Binding a PilS N-terminal domain with a helical minibinder

The target is a type 4 secretion system PilS N-terminal domain-containing protein from Paraburkholderia, or possibly one domain of it. Its binding site is a stretch of strands and neighboring loops, where nonpolar side chains lie among polar groups and exposed backbone.

Target sequence: MSDLHNDLVSLTGRVKGNFSGQYGTVSTQTLIQAGVFKGLGSFTSSGGGETVSVGGGYITVSPTMVHSPNDALQYRLNGLPDSACVPLIAGMQGVSAVVTVNSFIAKSPQLPFTPGNVQCGGDSNIVTFAIL

Starting binder, 75 residues: QRLRVELTESARRLVENVARLLEQIPDAEERELLRRQAANTFRQRLLDEQGIPPSDEQAFDLLTRQVAEYAEAQQ

Structure prediction before any mutation:
């Protein structure tokens, strides 16, 4: 669990180094091809090259908008167990401009981090982090 | 081209939560930015849960309409 937070931080550094602020071409597939997941123990590429497994779920990466089109990376974790959900969000919210948890927005430029909106449950959570 | 779909419960709940947040934001530009930020998550839910692959603008337009409909129904 703590390894996933550290691995996401490492991944972010690798993506920024490989794409130099040009996030419009970022996808899970392009990141797999660039090798940025290699050596990060939380991630296992699955066949087809469109998803990366994380525990019992998966992660995808895409460009997103915080202030203007494609100005941020979005990590989307699907199938995140409850035991990992709150700790990962607590660790990642500081570097994230937008955090969503299931059907809730927990942080955005318009909304300071709101722990009451970290509504994890069902042991299969959908969590997004948008990082400028 | 207007996208018309019946939302899943999770997508509808996202619409409701966004609508409540927007009531707390007086600035129209900031409300639009929040909707655009939320539209990315909304778009992905339409894809994952219903197999509908909207463009970014289609997802934003649908979310905007759904939020307005929710707000109108609360009057």
């Amino acid at each position: 669990m703590s390894d996933l937070h550290n691995d996401l931080v490492s991944l972010t550094g690798r993506v920024k180094g490989n794409f130099s602020g040009q996030y419009g071409t970022v996808s899970t597939q392009t990141l797999i091809q660039a090798g940025v997941f290699k050596g990060l123990g939380s991630f296992t590429s699955s066949g087809g090259g469109e998803t990366v497994s994380v525990g019992g779920g998966y992660i995808t990466v895409s460009p997103t908008m915080v202030h203007s089109p494609n100005d941020a990376l979005q990590y989307r974790l699907n199938g995140l167990p409850d035991s990992a959900c709150v700790p990962l969000i607590a660790g990642m919210q500081g570097v994230s401009a937008v955090v969503t948890v299931n059907s809730f927005i927990a942080k955005s430029p318009q909304l300071p981090f709101t722990p009451g909106n970290v509504q994890c449950g069902g042991d299969s959570n959908i969590v997004t982090f948008a990082i400028l | 081209q207007r996208l018309r779909v019946e939302l899943t419960e999770s997508a509808r709940r996202l619409v409701e939560n966004v609508a409540r947040l927007l009531e707390q934001i007086p600035d129209a530009e900031e409300r639009e930015l929040l909707r655009r930020q939320a539209a990315n998550t909304f778009r992905q839910r339409l894809l994952d849960e219903q197999g509908i692959p909207p463009s970014d603008e289609q997802a934003f337009d649908l979310l905007t309409r759904q939020v307005a409909e929710y707000a109108e129904a609360q009057q």

Every structure and every effect on binding described here comes from computation, and none has been measured.

Two binder helices form the starting interface. On helix 1, Ser10, Leu14 and Asn17 gather around target Ser103, while Leu21 lies against target Ile105 and Leu111. Helix 2 runs from Glu30, hydrogen bonded to target Gln110, to Asp48, which forms a salt bridge with target Arg76. Each step modifies the best design so far, called the reference, and is compared with it.

The first step pairs E30D with T41R, and relative to the reference, predicted binding deteriorates sharply. Both sit on helix 2, where Glu30 bonds to target Gln110 and Thr41 only grazes target Thr100 and Thr128. Aspartate shortens the reach of the acid, and arginine adds bulk and charge. The variant cannot be placed reliably on the target, and either change could be responsible.

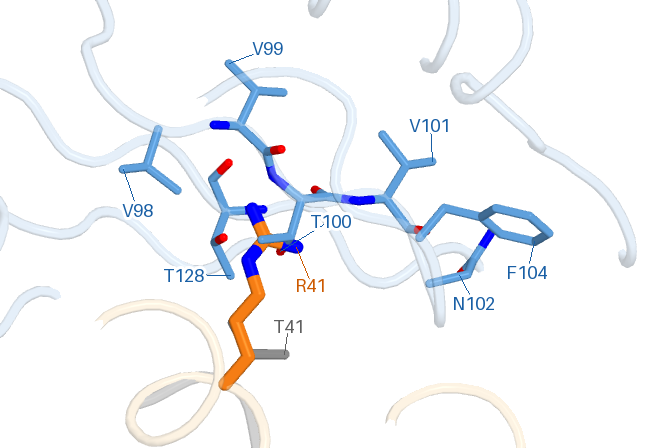
T41R is laid onto the earlier pose near target Thr100, Asn102 and Thr128, with the old side chain gray, the new one orange and target residues blue. Throughout, dashed lines are the polar contacts of just the one model drawn; the text counts only contacts that most of the models share.

R4D, Q37E and R43K together likely make a much poorer binder than the reference. Loop position 4 and helix 2 position 43 have no lasting target contact before or after. Binder Gln37, however, hydrogen bonds to the backbone of target Val66 and rests on Val98, whereas Glu37 meets target Pro115 in a different pose. A charge may be unwelcome beside Val98, although its effect is not isolated here.

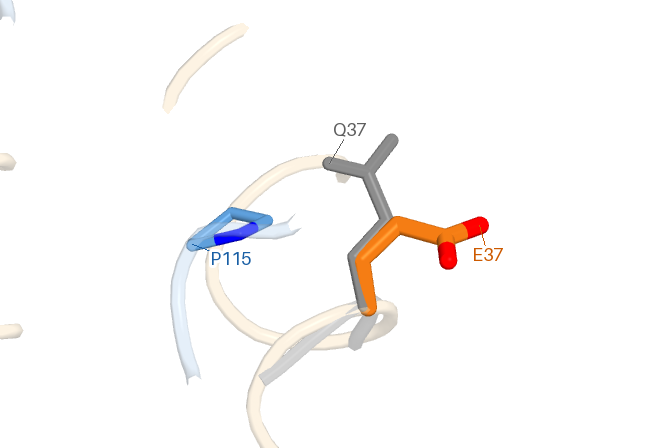
Q37E is shown beside target Pro115, with the old binder laid onto the new pose.

With L14S and N40Q, binding to the target drops steeply, according to the model. In the reference, Leu14 on helix 1 leans on target Ser103 and Asn40 on helix 2 hydrogen bonds to target Gln74. Serine offers less packing surface, and glutamine moves the amide one carbon outward. Either might disturb the fit, but no dependable pose emerges to show how.

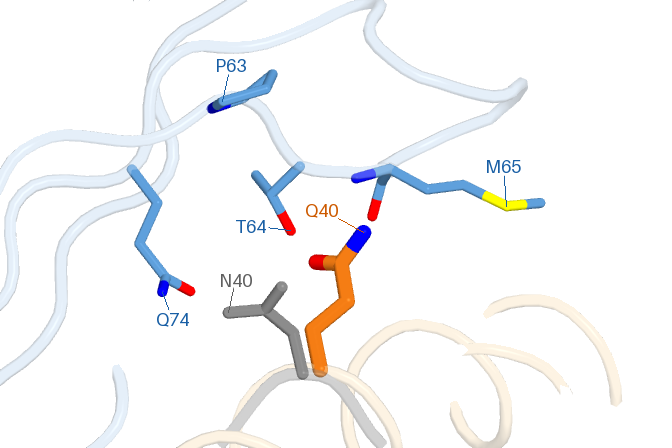
N40Q is laid onto the earlier pose near target Thr64, Met65 and Gln74.

Under R13K and R36M, the computed affinity moves far downward. Binder position 13 on helix 1 brushes target Ser103 with either side chain, and position 36 on helix 2 stays against target Met65 despite losing its charge. The contacts do not explain this loss.

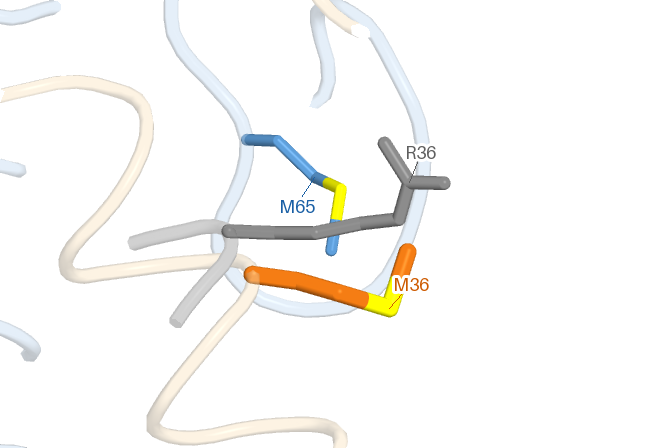
R36M is shown beside target Met65.

Applied together, R13Q, Q37I and N40T are predicted to benefit binding. Binder Gln13 settles against target Ser103, which the arginine only brushed. Ile37 gives up the hydrogen bond to target Val66 but covers both Val98 and Pro109, and Thr40 trades the bond to target Gln74 for faint contact with it and Thr64. Binder Leu34 also comes to rest on target Gln110. A branched hydrocarbon plausibly suits the nonpolar valine and proline better than an amide does, though the gain belongs to the set. All three substitutions enter the reference.

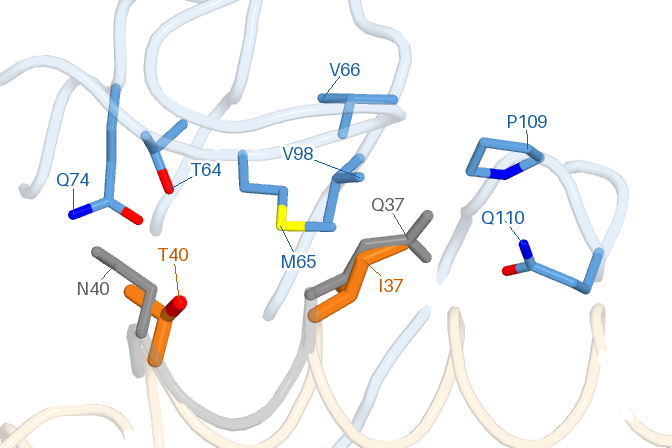
Q37I and N40T are shown among target Thr64, Val66, Gln74, Val98 and Pro109.

Next comes T41R alone, and relative to the new reference, modelled binding deteriorates badly. Binder Thr41 just reaches target Thr100 on a strand, and the arginine variant has no trustworthy placement. In this background, a long cation may be hard to accommodate one helical turn from the binder's own Arg45.

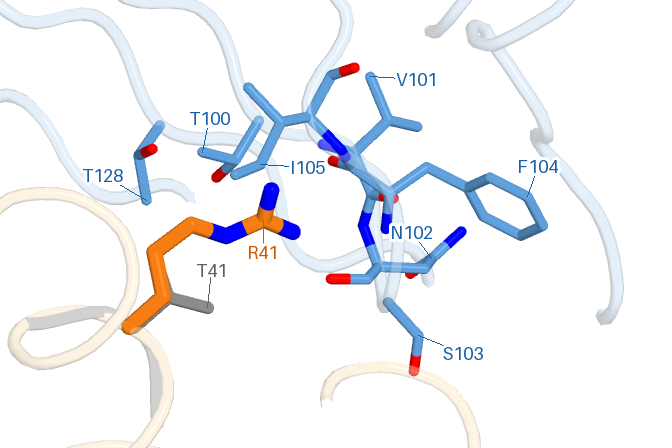
T41R is laid onto the earlier pose near target Thr100, Asn102 and Phe104.

S10Y, I37V and T40N in the binder likely leave it far weaker than the reference. Ser10 makes a backbone hydrogen bond to target Ser103, where tyrosine would add a large ring. Valine trims a carbon from the side chain that covers target Val98 and Pro109, and position 40 returns to asparagine near target Gln74. The pose is uncertain, so crowding and lost packing remain only possibilities.

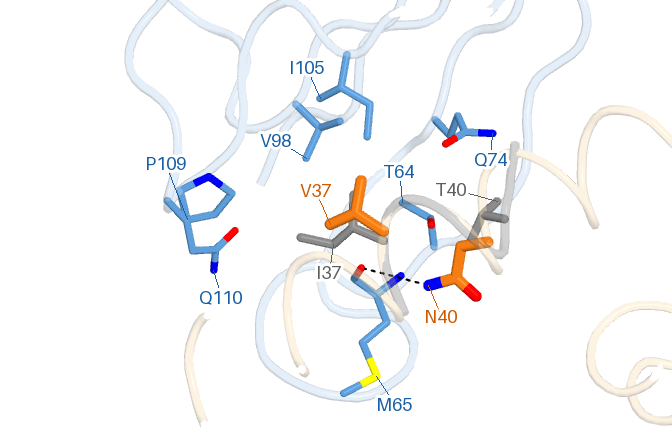
I37V and T40N are shown with target Thr64, Gln74, Val98 and Pro109.

When N17D, I25L and E30P are tried, binding falls heavily in the model. Binder Asn17 hydrogen bonds to the backbone of target Ser103 and touches Phe104, while loop residue Ile25 and Glu30 both meet target Gln110. Aspartate lacks the amide's hydrogen bond donor, leucine changes the branching, and proline removes the acid and constrains the backbone. Several contacts are thus put at risk, and no convincing complex results.

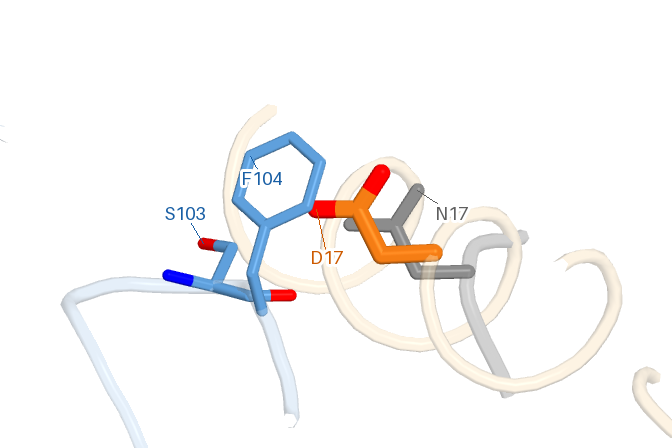
N17D is laid onto the earlier pose beside target Ser103 and Phe104.

The pair I37L and D48S is predicted to be highly detrimental to binding. Leucine keeps the nonpolar character of binder Ile37 but presents a different shape to target Val98 and Pro109. Serine cannot replace the salt bridge between binder Asp48 and target Arg76. The lost charge pair is a reasonable suspect, but the variant has no reliable pose and the two effects cannot be separated.

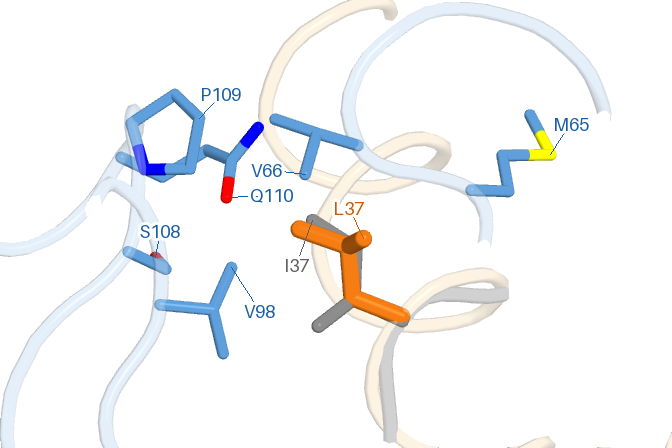
I37L is laid onto the earlier pose near target Val66, Val98 and Pro109.

Introduced alone, R45M improves the predicted affinity. Arg45 on helix 2 hydrogen bonds to the backbone of target Asn102, whereas Met45 lies against neighboring Ser103. This target loop seems to prefer a flexible, uncharged side chain at position 45, even at the cost of a hydrogen bond, perhaps because methionine sheds its surrounding water more easily. Met45 is carried forward.

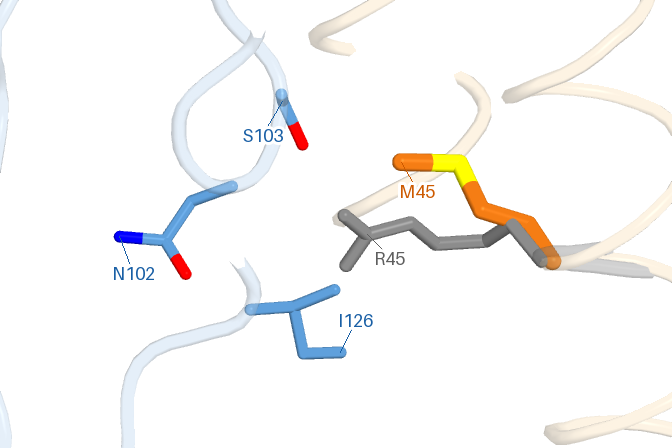
R45M is shown with target Asn102, Ser103 and Ile126.

The next step combines L14N, E30T and Q44K, and computed binding deteriorates greatly against the reference. The original binder residues contact target Ser103, Gln110 and Arg76, respectively. Asparagine makes a packing residue polar, threonine may be too short to reach Gln110, and lysine brings a positive charge toward Arg76. Each is a plausible cost, with no settled pose to distinguish them.

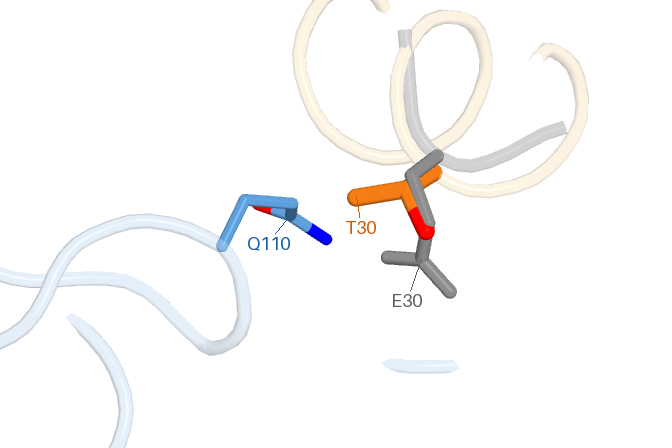
E30T is laid onto the earlier pose beside target Gln110.

L34T on helix 2 likely gives a far poorer binder than the reference. Leu34 rests on target Gln110, and Thr34 hydrogen bonds to it instead, while binder Leu21 loses contact with target Ile105. The larger leucine may support the packing of both helices against the target. A new hydrogen bond need not repay the loss of that support.

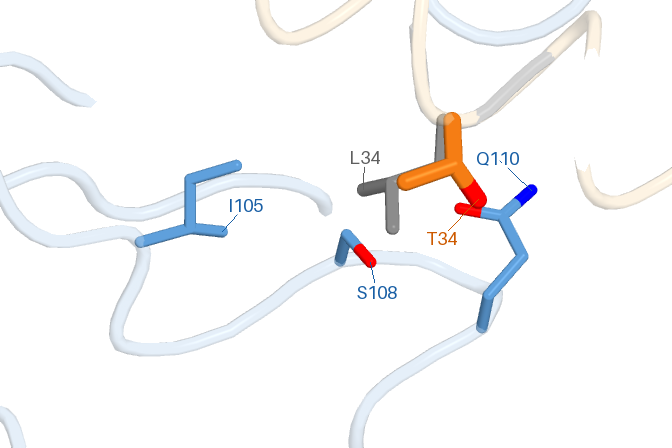
L34T is shown with target Ile105, Ser108 and Gln110.

With the reversion Q13R, binding holds about steady in the model. Binder Arg13 makes only glancing contact with target Ser103, where glutamine sat closer. Binder Asn17 shifts its hydrogen bond from the backbone of target Ser103 to that of Ile105, binder Gln24 and Ile25 gain contact with target Leu111, and binder Leu34 leaves target Gln110. These exchanges appear to balance, suggesting that R13Q was not the main source of the earlier gain. The reference keeps Gln13.

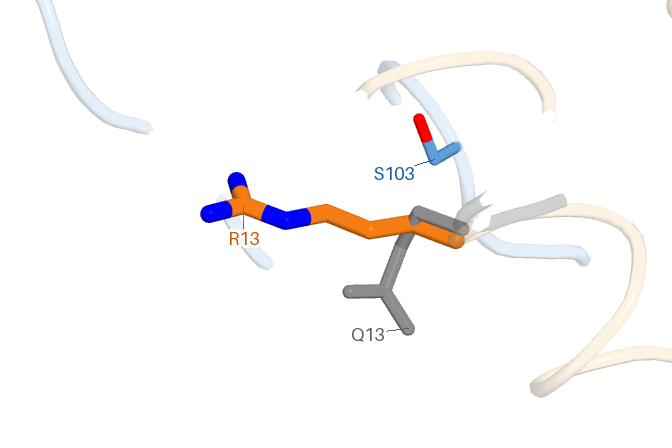
Q13R is shown beside target Ser103.

Under N17H and T41R, the expected affinity moves upward. Binder His17 keeps the contact with target Phe104, adds one with Ile105, and hydrogen bonds to the backbone of Ile105 in place of Ser103. Where Thr41 only skimmed target Thr100 and Asn102, Arg41 bonds to the Asn102 backbone and lies along Ile126. The gain comes even though Arg41 approaches the like charge of target Arg76 and binder Gln13 loses its contact with target Ser103.

Recall that both earlier Arg41 variants still carried Arg45, which itself bonded to the backbone of target Asn102. Its replacement by methionine may have freed that partner and eased repulsion along helix 2. His17 could also be what makes the difference, since it is never tested alone. Both substitutions join the reference.

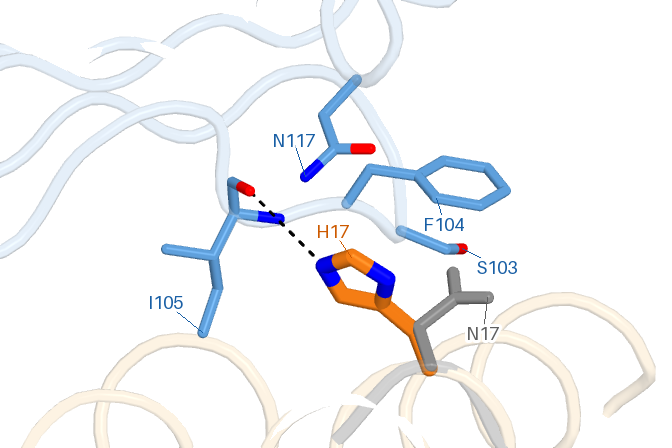
N17H is shown with target Ser103, Phe104, Ile105 and Asn117.

Applied to this binder, D48W is predicted to harm binding severely. A bulky neutral ring replaces the acid that pairs with target Arg76, and the binder can no longer be positioned with confidence. The salt bridge probably matters, perhaps all the more with binder Arg41 adding positive charge nearby, although the ring's size may also contribute.

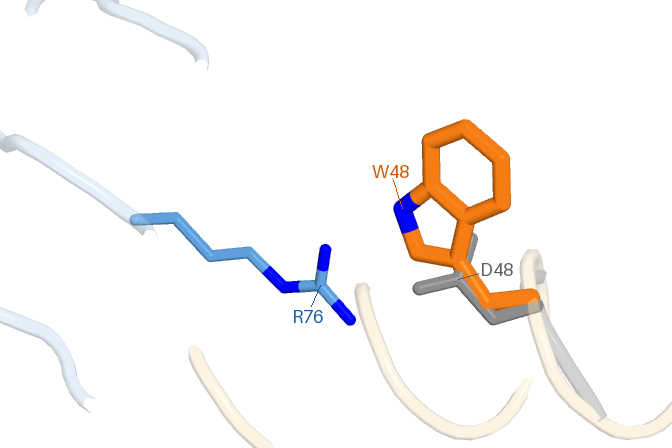
D48W is laid onto the earlier pose beside target Arg76.

Introduced into helix 2, A38V leaves the modelled affinity badly compromised. Binder Ala38 only lightly touches target Ile105, and the valine variant yields no credible pose. There may be no room for two more methyl groups, and valine also favors helices less than alanine does. A light contact does not always mean there is space to fill.

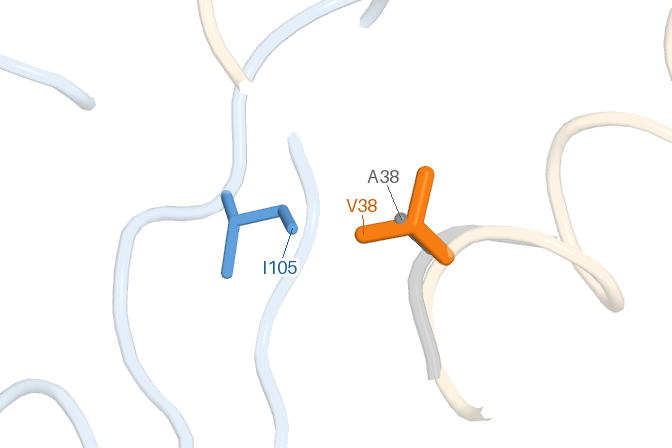
A38V is laid onto the earlier pose beside target Ile105.

For L21D, L34F and M45V, predicted binding deteriorates markedly relative to the reference. Binder Phe34 extends beyond target Gln110 to Ile105, Ser108 and Leu111. However, Asp21 keeps only target Leu111, binder His17 loses both its packing and its hydrogen bond at target Ile105, and Val45 no longer holds target Ser103. A charge on this nonpolar patch is probably costly, and the phenyl ring may displace helix 1, so one residue's added contacts can be a poor guide to the whole.

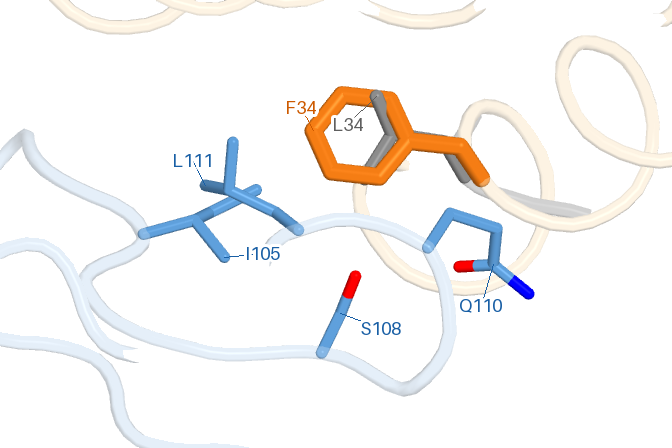
L34F is shown with target Ile105, Ser108, Gln110 and Leu111.

L21I with D48L likely produces a much weaker binder than the reference. Isoleucine reshapes the side chain that spans target Ile105 and Leu111, and leucine removes the charge partner of target Arg76. The pose is unresolved and neither change is isolated, but the result agrees with the other replacements of binder Asp48.

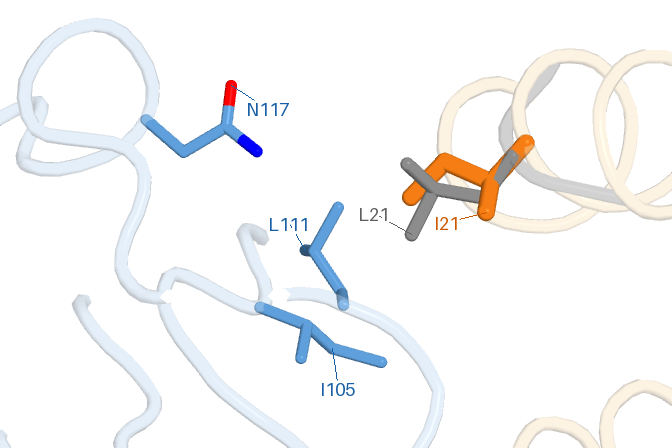
L21I is laid onto the earlier pose near target Ile105, Leu111 and Asn117.

The best design overall carries R13Q, N17H, Q37I, N40T, T41R and R45M. It is predicted to bind far better than the starting design, and its interface is modelled with confidence.

Final sequence: QRLRVELTESARQLVEHVARLLEQIPDAEERELLRRIAATRFRQMLLDEQGIPPSDEQAFDLLTRQVAEYAEAQQ

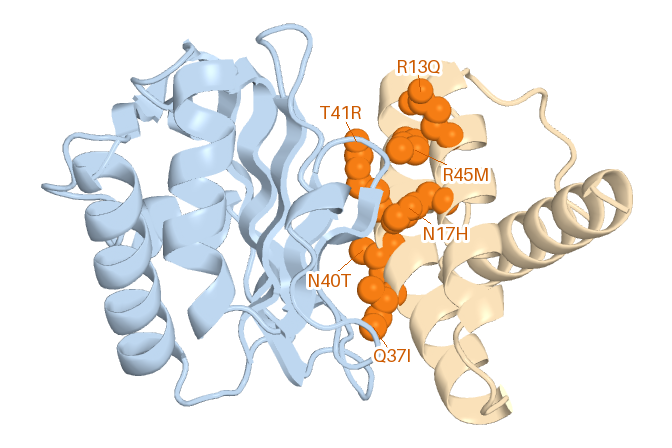
The whole final complex is shown with the target pale blue, the binder pale orange and the side chains that differ from the start as orange spheres.

The predictions favor a binder that combines well-fitted nonpolar packing with hydrogen bonds to the target's exposed backbone from Asn102 to Ile105. On helix 1, this means Ser10 and Leu14 at target Ser103, a ring able to hydrogen bond, such as His17, at target Phe104 and Ile105, and Leu21 across target Ile105 and Leu111. Position 13 accepts glutamine or arginine.

On helix 2, they favor Glu30 and Leu34 at target Gln110, isoleucine at 37 over target Val98, a small alanine at 38, methionine at 45 beside target Ser103, and an acid at 48 facing target Arg76. Arginine at 41 is favored only in the company of His17 and Met45. Single substitutions support the preferences at 34, 38, 45 and 48, while the others rest on combined changes. The predictions argue against removing the acid at 48, enlarging 38, putting a small polar residue at 34 or having arginine at both 41 and 45, and, less certainly, against placing acids at 21 or 37, where the target surface is nonpolar.